The target is a eukaryotic peptidyl-prolyl cis-trans isomerase.

Target sequence: MGDQLPPGWVKNISKSTGKEYYFNTETQESRWTVPTEEEARSARSNQTSQVRASHILAKHRDSRRPSSWRQENITRSKDEALAIIEGYRKQIENGDATFEQIASKYSDCSSAHKGGDLGFFGRGQMQKAFEDVAFGMTTGEISEPFFTESGCHIVLRTG

Starting minibinder sequence: QNVSYENMSKEQLFAYLQFLIRDLRKALEEGDKSDLRNAFFEDNIDYKVAKEIVKEKGLEDDEEFKKIKAEFEELKEKAEKELGIPKLFN

Predicted structure:
């Protein structure tokens, strides 16, 4: 076990807990346990274990929580939410506004407070549909609209 | 009608945080991992933002907030364990 780490892994100290953890500089995966050689090979074959993304969310009346910082009771339909998100995507594509500007003003997610930024996350941490979109994107790409139990999203992959 | 975190009273902000606790606890108690991921995605994001607003309002040392924080952090830890998320940072 000892001091040998598979390629790409380093040992760090958590500022919040003071405990040692292991970080993969290639995939940005973090864990408390020393990775096995098999786990390290699998991580290298995947190339990325964490991504960073921002999103814009339009909720609808059938969202799991049809409320947001913008509106206590969201009554729009699922189709209207899609149309709203399509409109935001068009504005961003045309250069009429930045992704962050639209997110800050109009997103139904509290991440609007941070320009839509969700920070880094790994697989298993987000809703499955959201995760699949984000991990399938390249940095700088903006997704097509898609639905989760939360509502309709577009995602900007930032890392 | 519109929820604005900046304009929330202390009482409204703490009530909102208590709502997040109830939502996450319900998802944990029901035991469906997919439902838990859906709940945690929203509740954890909302909690992080609400915590920043508590700090901006100078309420971090409020005794009621400390109880709310301790309760939510306990549920967060349980959710992260169930979902397989390493708890390296808060």
């Amino acid at each position: 076990m000892g001091d040998q780490l598979p390629p790409g892994w380093v040992k760090n100290i958590s500022k919040s807990t003071g405990k040692e953890y292991y970080f993969n500089t290639e995939t940005q995966e973090s864990r408390w346990t020393v990775p096995t050689e098999e786990e390290a090979r699998s991580a290298r074959s995947n190339q990325t274990s964490q991504v960073r993304a921002s999103h814009i969310l339009a909720k609808h009346r059938d969202s799991r929580r049809p409320s947001s910082w913008r509106q206590e009771n969201i009554t729009r339909s699922k189709d209207e939410a899609l149309a709203i998100i399509e409109g935001y995507r068009k504005q961003i594509e045309n250069g009429d506004a930045t992704f962050e500007q639209i997110a800050s003003k109009y997103s139904d997610c509290s991440s609007a407070h941070k320009g839509g930024d969700l920070g880094f996350f790994g697989r298993g941490q987000m809703q499955k549909a959201f995760e699949d979109v984000a991990f399938g994107m390249t940095t700088g790409e903006i997704s097509e609209p898609f639905f989760t139990e939360s509502g309709c999203h577009i995602v900007l992959r930032t890392g | 009608q519109n929820v604005s975190y900046e304009n929330m009273s202390k009482e409204q902000l703490f009530a909102y945080l208590q709502f997040l606790i109830r939502d996450l606890r319900k998802a944990l108690e029901e035991g469906d991992k997919s439902d838990l991921r859906n709940a945690f995605f929203e509740d954890n994001i909302d909690y992080k933002v609400a915590k920043e607003i508590v700090k901006e309002k100078g309420l971090e040392d409020d005794e009621e907030f400390k109880k709310i924080k301790a309760e939510f952090e306990e549920l967060k830890e349980k959710a992260e364990k169930e979902l397989g998320i390493p708890k390296l940072f808060n």

Every structure and binding outcome here is a computed prediction, with no affinity measurements behind it.

The first candidate carries Asn38Ser in the binder's second helix. In the starting design, which is the initial reference, Asn38 hydrogen-bonds to the target's Gln127 and rests against its Glu149. When assessed, the candidate is predicted to perform like the reference. Serine still touches both target residues but gives up the hydrogen bond, which suggests that this bond contributes little. The mutation is not kept.

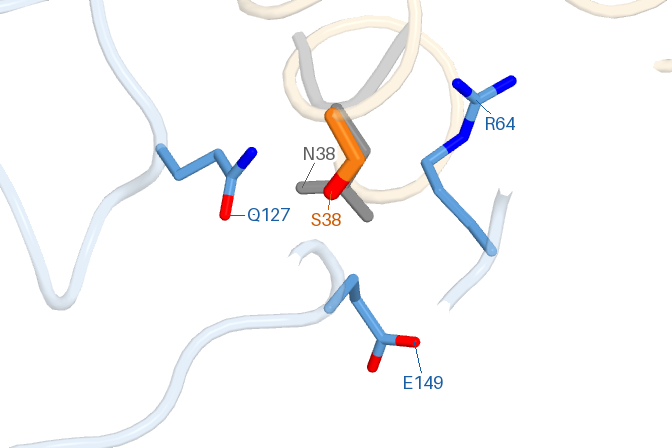
Asn38Ser beside the target's Arg64, Gln127 and Glu149, with the old side chain in gray, the new one in orange and target residues in blue. These views use one predicted model apiece and draw its polar contacts as dashes; a bond that most other predictions lack is treated as absent in the text.

Asn2Gln lengthens a side chain in the binder's N-terminal loop, where Asn2 lies against the target's Arg70. With this mutation, the binder is expected to bind the target as before. Glutamine keeps the Arg70 contact, as might be expected from the same amide group on a longer stem. The reference stays.

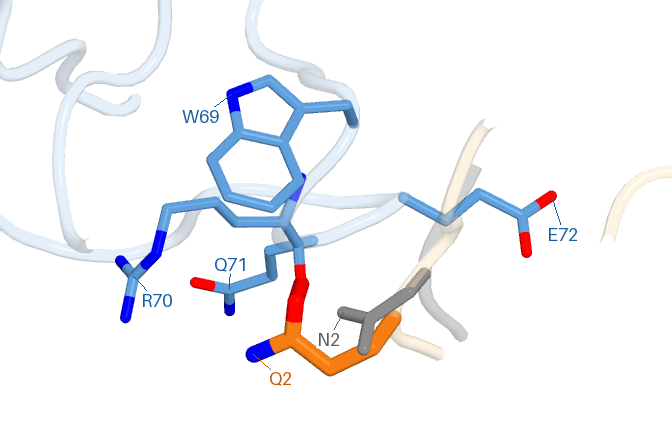
Asn2Gln with the target's Trp69, Arg70, Gln71 and Glu72.

Gln1Ala and Ile85Val trim loop residues at opposite ends of the binder. Gln1 only grazes the target's Gln71 and Glu72, while Ile85 leans on its Gln125. If both mutations are applied, predicted binding stays flat. Ala1 still brushes Glu72, and Val85 sits against Gly124 and Gln125, so the smaller side chains seem to do much the same job. Neither is carried forward.

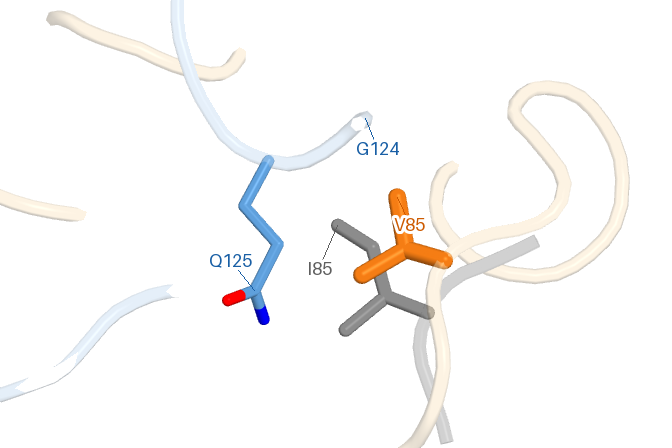
Ile85Val with the target's Gly124 and Gln125.

Phe41Glu and Glu56Lys both fall in the binder's second helix. Phe41 nestles among the target's His55, Met126, Gln127 and Phe130, whereas Glu56 makes only glancing contact with its His113. The modelled complex is likely looser than with the reference. Glu41 hydrogen-bonds to the backbone and side chain of Gln127 but leaves His55 and Phe130, and Lys56 has no lasting contact. Placing a charge in a partly nonpolar site could be costly, as could reversing the charge near His113. This pair cannot separate the two effects, and it is dropped.

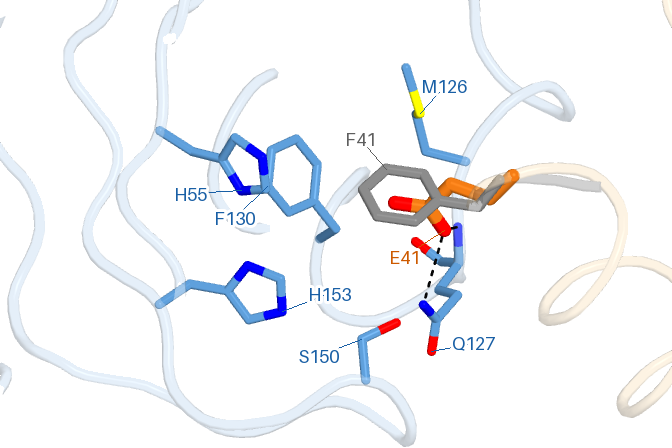
Phe41Glu among the target's His55, Met126, Gln127, Phe130, Ser150 and His153.

The next candidate combines Phe19Tyr with Asn38Arg. Phe19, in the binder's first helix, lies against the target's Arg65, and Asn38 meets the target's Gln127 and Glu149. The pair is a predicted loss for binding. Tyr19 keeps the Arg65 contact, but Arg38 brings a positive charge close to the target's Arg64. The binder shifts, and its Asp23 loses a salt bridge to Arg64, although its Glu30 and Asp35 form new ones. Repulsion between the arginines is a plausible cause, but a share for the tyrosine cannot be excluded. The reference is unchanged.

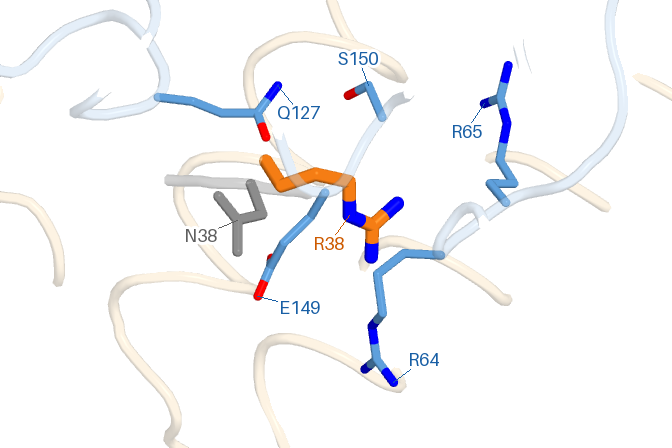
Asn38Arg with the target's Arg64, Arg65, Gln127, Glu149 and Ser150.

Asn2Pro and Ser4Pro put prolines into the binder's N-terminal loop, where Asn2 touches the target's Arg70 and Ser4 skims its Trp69. Scoring the pair suggests better binding to the target. Pro2 now rests on Trp69, Pro4 remains only lightly in touch with it, and the binder's distant Phe89 gains contact with the target's Gln50. Proline restricts backbone motion and stacks well on aromatic rings, so a stiffer loop against the tryptophan may explain the gain. Neither proline is tested alone, and both pass into the new reference.

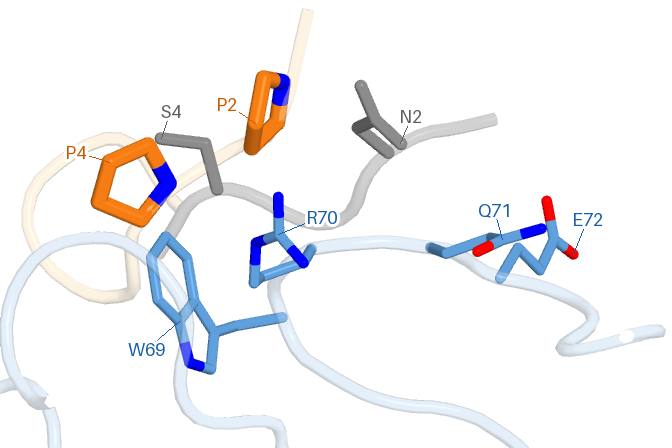
Asn2Pro and Ser4Pro with the target's Trp69, Arg70, Gln71 and Glu72.

Ala39Gln and Val49Ser alter the binder's second helix. Ala39 is at the fringe of the target's Arg64, and Val49 fits against the target's Ser110 and His113. On assessment, this candidate is predicted to underperform the reference by a wide margin. Ser49 hydrogen-bonds to Ser110 but no longer reaches His113. Gln39 merely skims Arg64 and Arg65, while the binder's Asp23 and Glu42 lose their salt bridges to Arg64. Lost nonpolar packing at 49 and disruption near 39 could each contribute, and the new hydrogen bonding does not appear to compensate. Both mutations are discarded.

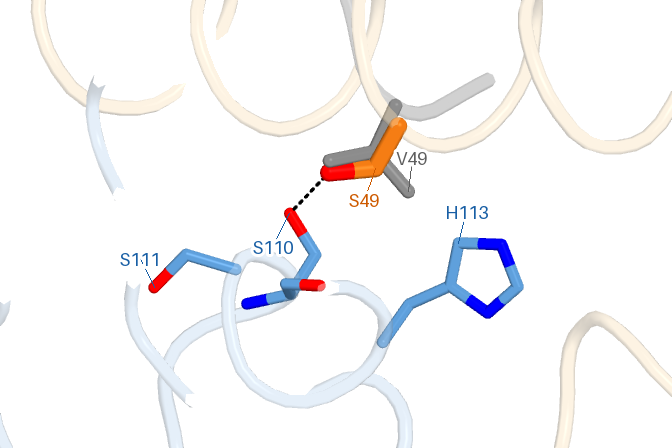
Val49Ser with the target's Ser110, Ser111 and His113.

Ala39Arg, on its own, replaces the small side chain at the edge of the target's Arg64. The binder is now expected to bind the target less readily. Arg39 presses against Arg64, setting like charges together, and the binder's Asp23 again loses its salt bridge to that residue. Since both larger replacements at 39 coincide with this loss, crowding may matter as well as repulsion. Alanine stays.

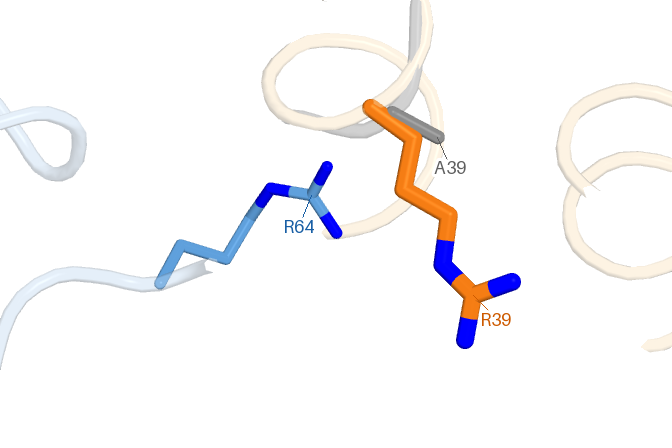
Ala39Arg beside the target's Arg64, with the old binder laid onto the new pose.

Ile45His and Asp46Arg change neighbors in the middle of the binder's second helix. Ile45 sits against the target's Leu118, while Asp46 forms a salt bridge with the target's Arg65 and a hydrogen bond with its Ser110. If these mutations are made, predicted binding falls sharply. The candidate cannot be placed reliably on the target, so its contacts are unknown. Chemically, it makes a hydrophobic contact more polar and turns an attraction to Arg65 into a likely repulsion, and either could be damaging. The reference stands.

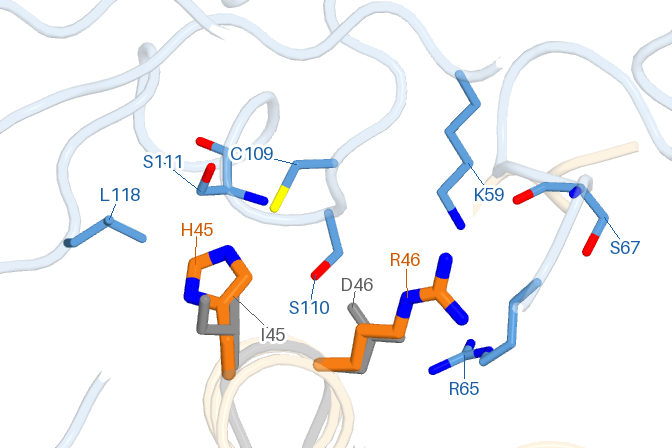
Asp46Arg and Ile45His, laid onto the reference's pose, with the target's Lys59, Arg65, Ser67, Cys109, Ser110, Ser111 and Leu118.

Glu42Gln removes a charge from the same helix while preserving the side chain's shape. Glu42 forms salt bridges with the target's Lys59 and Arg64, touches its Arg65 and hydrogen-bonds to its Ser150. The computed complex is likely looser than the reference complex. Gln42 hydrogen-bonds to Arg64, Arg65 and Ser150, but the salt bridges are gone. Because so little else changes, the negative charge itself appears to be what this basic patch rewards. Glutamate is retained.

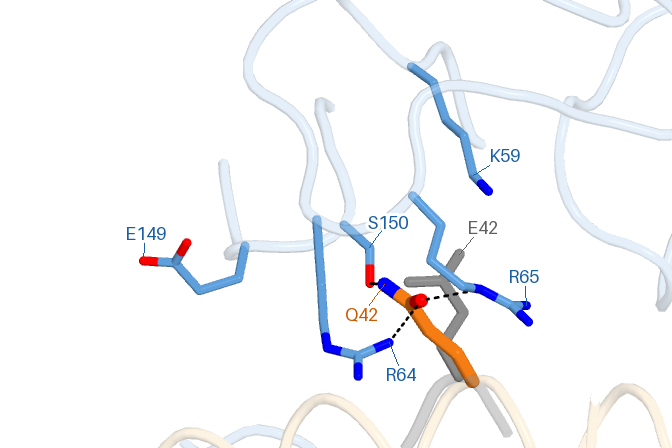
Glu42Gln with the target's Lys59, Arg64, Arg65, Glu149 and Ser150.

Asp43Tyr puts an aromatic ring at the next position in the binder, where aspartate forms a salt bridge with the target's Arg65. The mutation is a predicted loss for binding. Tyr43 finds no stable partner, and the binder's Arg37 also loses its hold on the target's Gly124, Met126 and Glu131. Removing the acid probably weakens the attachment to Arg65, with effects that spread along the helix. The candidate is set aside.

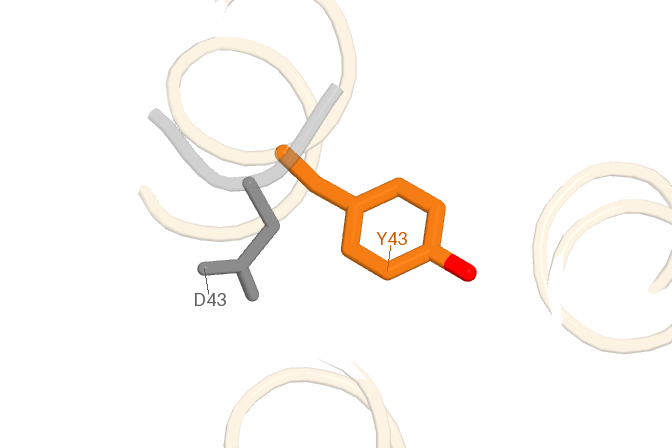
Asp43Tyr, with the old binder laid onto the new pose and no target residue near enough to be drawn.

Phe41Gln returns to the binder's phenylalanine, which in the current reference contacts the target's His55, Met126, Gln127, Phe130 and His153. Scoring this mutation suggests stronger binding. Gln41 gives up the contacts with the target's rings, stays against Met126 and Gln127, and hydrogen-bonds to the backbone and side chain of Gln127. These bonds seem to be worth more than the aromatic packing. Glu41 makes similar ones, so that earlier candidate may suffer from its charge at 41, from the accompanying Glu56Lys, or from both. The Gln41 candidate becomes the reference.

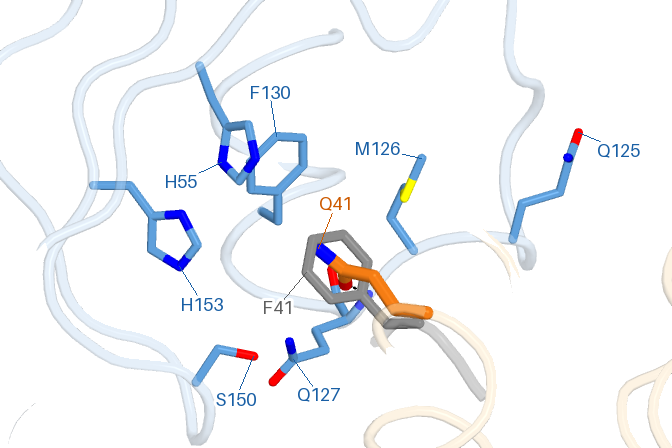
Phe41Gln among the target's His55, Gln125, Met126, Gln127, Phe130, Ser150 and His153.

Leu20Asn and Arg37Gln affect the binder's first and second helices, respectively. Leu20 hardly reaches the target's Arg65. Arg37 lies along the target's Gly124 and Lys128, hydrogen-bonds to the backbone of Met126 and forms a salt bridge with Glu131. When assessed, the pair is predicted to perform about as well as the reference. Asn20 remains peripheral, and Gln37 only brushes Gly124, Met126 and Gln127. The contacts do not explain why giving up so much costs so little, and the pair is not kept.

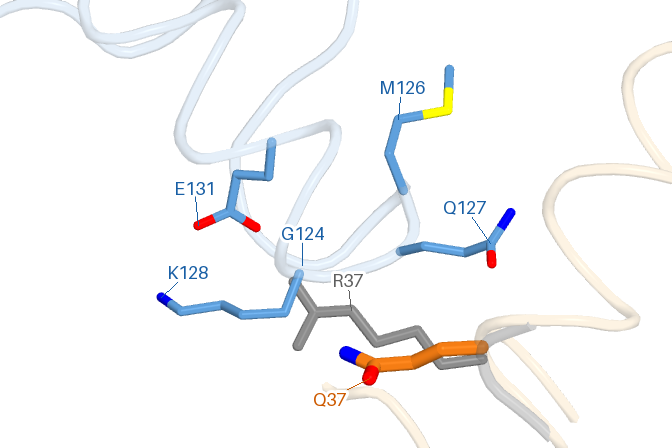
Arg37Gln with the target's Gly124, Met126, Gln127, Lys128 and Glu131.

Gln41Leu is paired with Phe89Ser. The binder's Gln41 hydrogen-bonds to the target's Gln127, and Phe89, in the binder's C-terminal loop, rests on the target's Gln50. With these mutations, the binder is expected to bind far less readily. Leu41 touches Gln125, Met126 and Gln127, but its side chain cannot hydrogen-bond. Ser89 makes no steady contact, and the binder's Arg37 slips away from Gly124, Met126 and Lys128. Losing the polar anchor on Gln127 is a likely cause, although the pair does not isolate it. The reference stays.

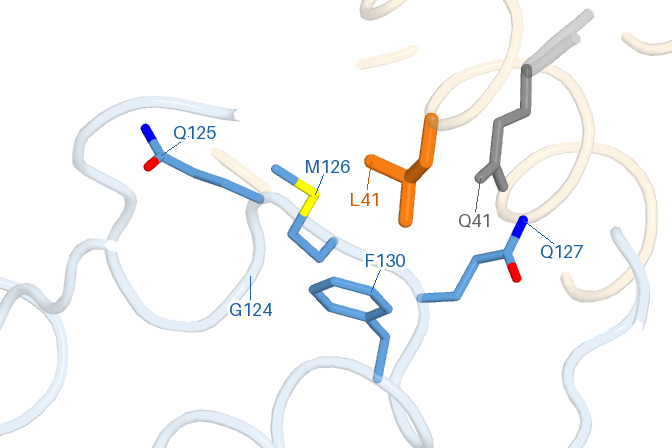
Gln41Leu with the target's Gly124, Gln125, Met126, Gln127 and Phe130.

Asp23Ser removes an acid from the binder's first helix, where it forms a salt bridge with the target's Arg64. If this mutation is applied, predicted binding goes down. Ser23 hydrogen-bonds to the target's Arg65, the binder's Tyr16 loses its own bond to that arginine, and the binder's Asp35 picks up Arg64. As at position 42, a neutral hydrogen bond seems a poor substitute for a charge pair. Aspartate is retained.

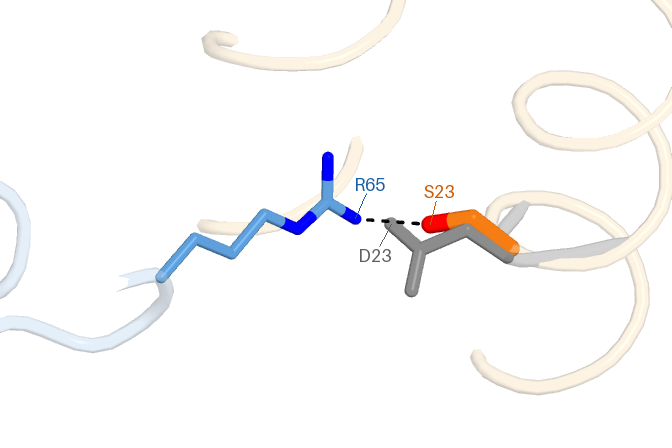
Asp23Ser beside the target's Arg65, with the old binder laid onto the new pose.

Phe89Val changes only the binder's C-terminal phenylalanine, which leans on the target's Gln50. The modelled complex is likely no different in strength from the reference complex. Val89 has no persistent contact with the target, so the ring appears dispensable. This points toward Gln41Leu as the main problem in the earlier pair, though serine and valine need not behave alike at 89. The mutation is not adopted.

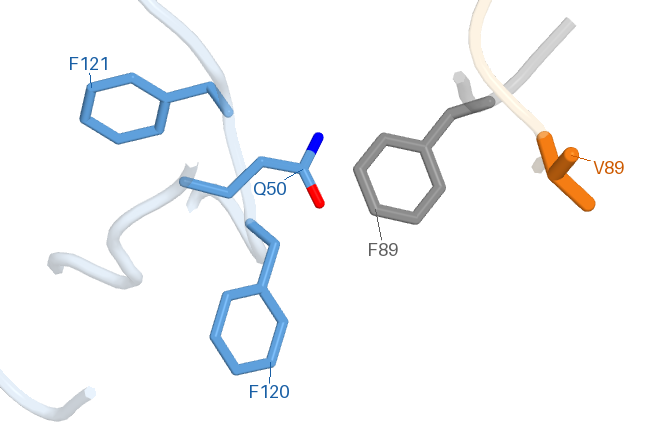
Phe89Val with the target's Gln50, Phe120 and Phe121.

Lys48Arg and Glu80Lys lie in the binder's second and third helices, respectively, and neither original residue is in steady contact with the target. The pair is a predicted gain for binding. Arg48 hydrogen-bonds to the backbone of the target's Leu118, despite approaching the positive charge of its Lys114, while Lys80 stays out of contact. Elsewhere, the binder's Asn90 gains a backbone hydrogen bond to Gln125, and its Glu42 trades a salt bridge to Lys59 for one to Arg65. Arginine's longer reach offers the most direct explanation, but an indirect effect of Lys80 remains possible. Both mutations enter the reference.

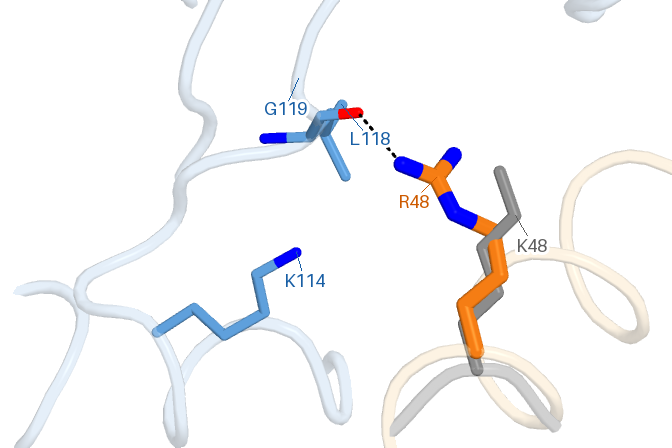
Lys48Arg with the target's Lys114, Leu118 and Gly119.

Glu56Leu makes a position in the binder's second helix hydrophobic. In the current reference, Glu56 hydrogen-bonds to the target's His113. Scoring the mutation suggests much poorer binding. Leu56 has no stable contact, and the binder also loses the packing of Ile45 against the target's Met126 and the bond from Asn90 to the target's Gln125. The glutamate may pin this end of the helix, which would also fit the earlier predicted loss involving Glu56Lys. The mutation is rejected.

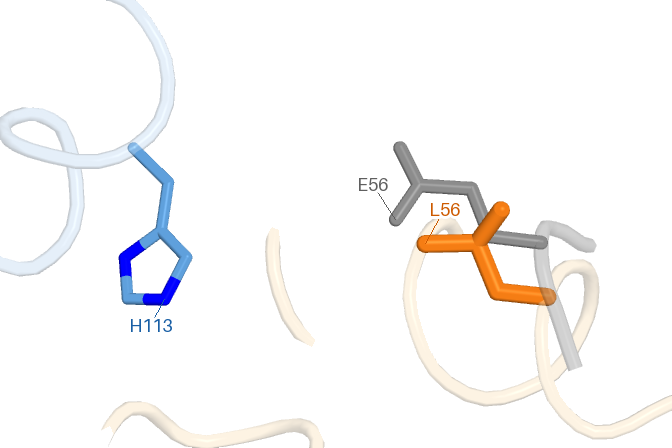
Glu56Leu beside the target's His113.

The best design overall carries Asn2Pro, Ser4Pro, Phe41Gln, Lys48Arg and Glu80Lys. It is predicted to bind far better than the starting design, and its interface is modelled with confidence.

Final sequence: QPVPYENMSKEQLFAYLQFLIRDLRKALEEGDKSDLRNAFQEDNIDYRVAKEIVKEKGLEDDEEFKKIKAEFEELKEKAKKELGIPKLFN

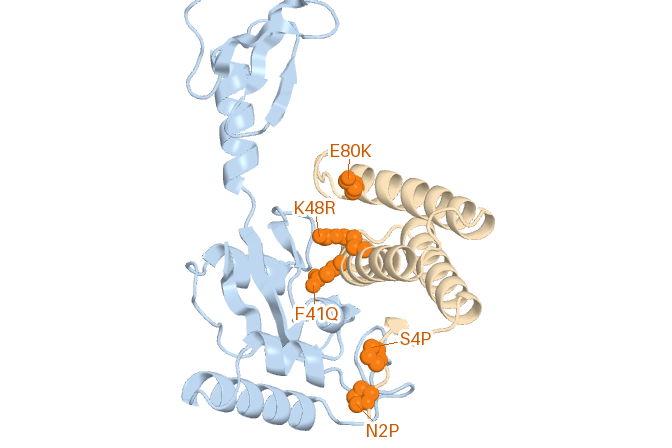
The final complex, with the target in pale blue, the binder in pale orange and the side chains that differ from the start as orange spheres.

Against this target, the predictions favor a binder that presents acidic side chains to the basic patch around Arg64 and Arg65. The binder's Asp23, Glu42 and Asp43 each have support from a single mutation, and Asp46 fits the same pattern. Farther along the second helix, they favor glutamate at 56 for the target's His113. At 41 they prefer glutamine, whose neutral amide can hydrogen-bond to the target's Gln127, over phenylalanine and probably over leucine.

Evidence from paired mutations is less certain. It favors nonpolar side chains at binder position 45, against the target's Leu118 and Met126, and at 49, against its Ser110 and His113. It also favors a proline-rich N-terminal loop beside the target's Trp69, and arginine at 48, tested together with Lys80, reaching the Leu118 backbone. Binder positions 1, 20, 37, 85 and 89 appear more forgiving, as does a smaller side chain at 38.

The predictions argue against positive charge at binder positions 38, 39 and 46, near the target's arginines, and against enlarging Ala39. They also argue against exchanging salt bridges at the basic patch, or nonpolar packing at 49, for neutral hydrogen bonds.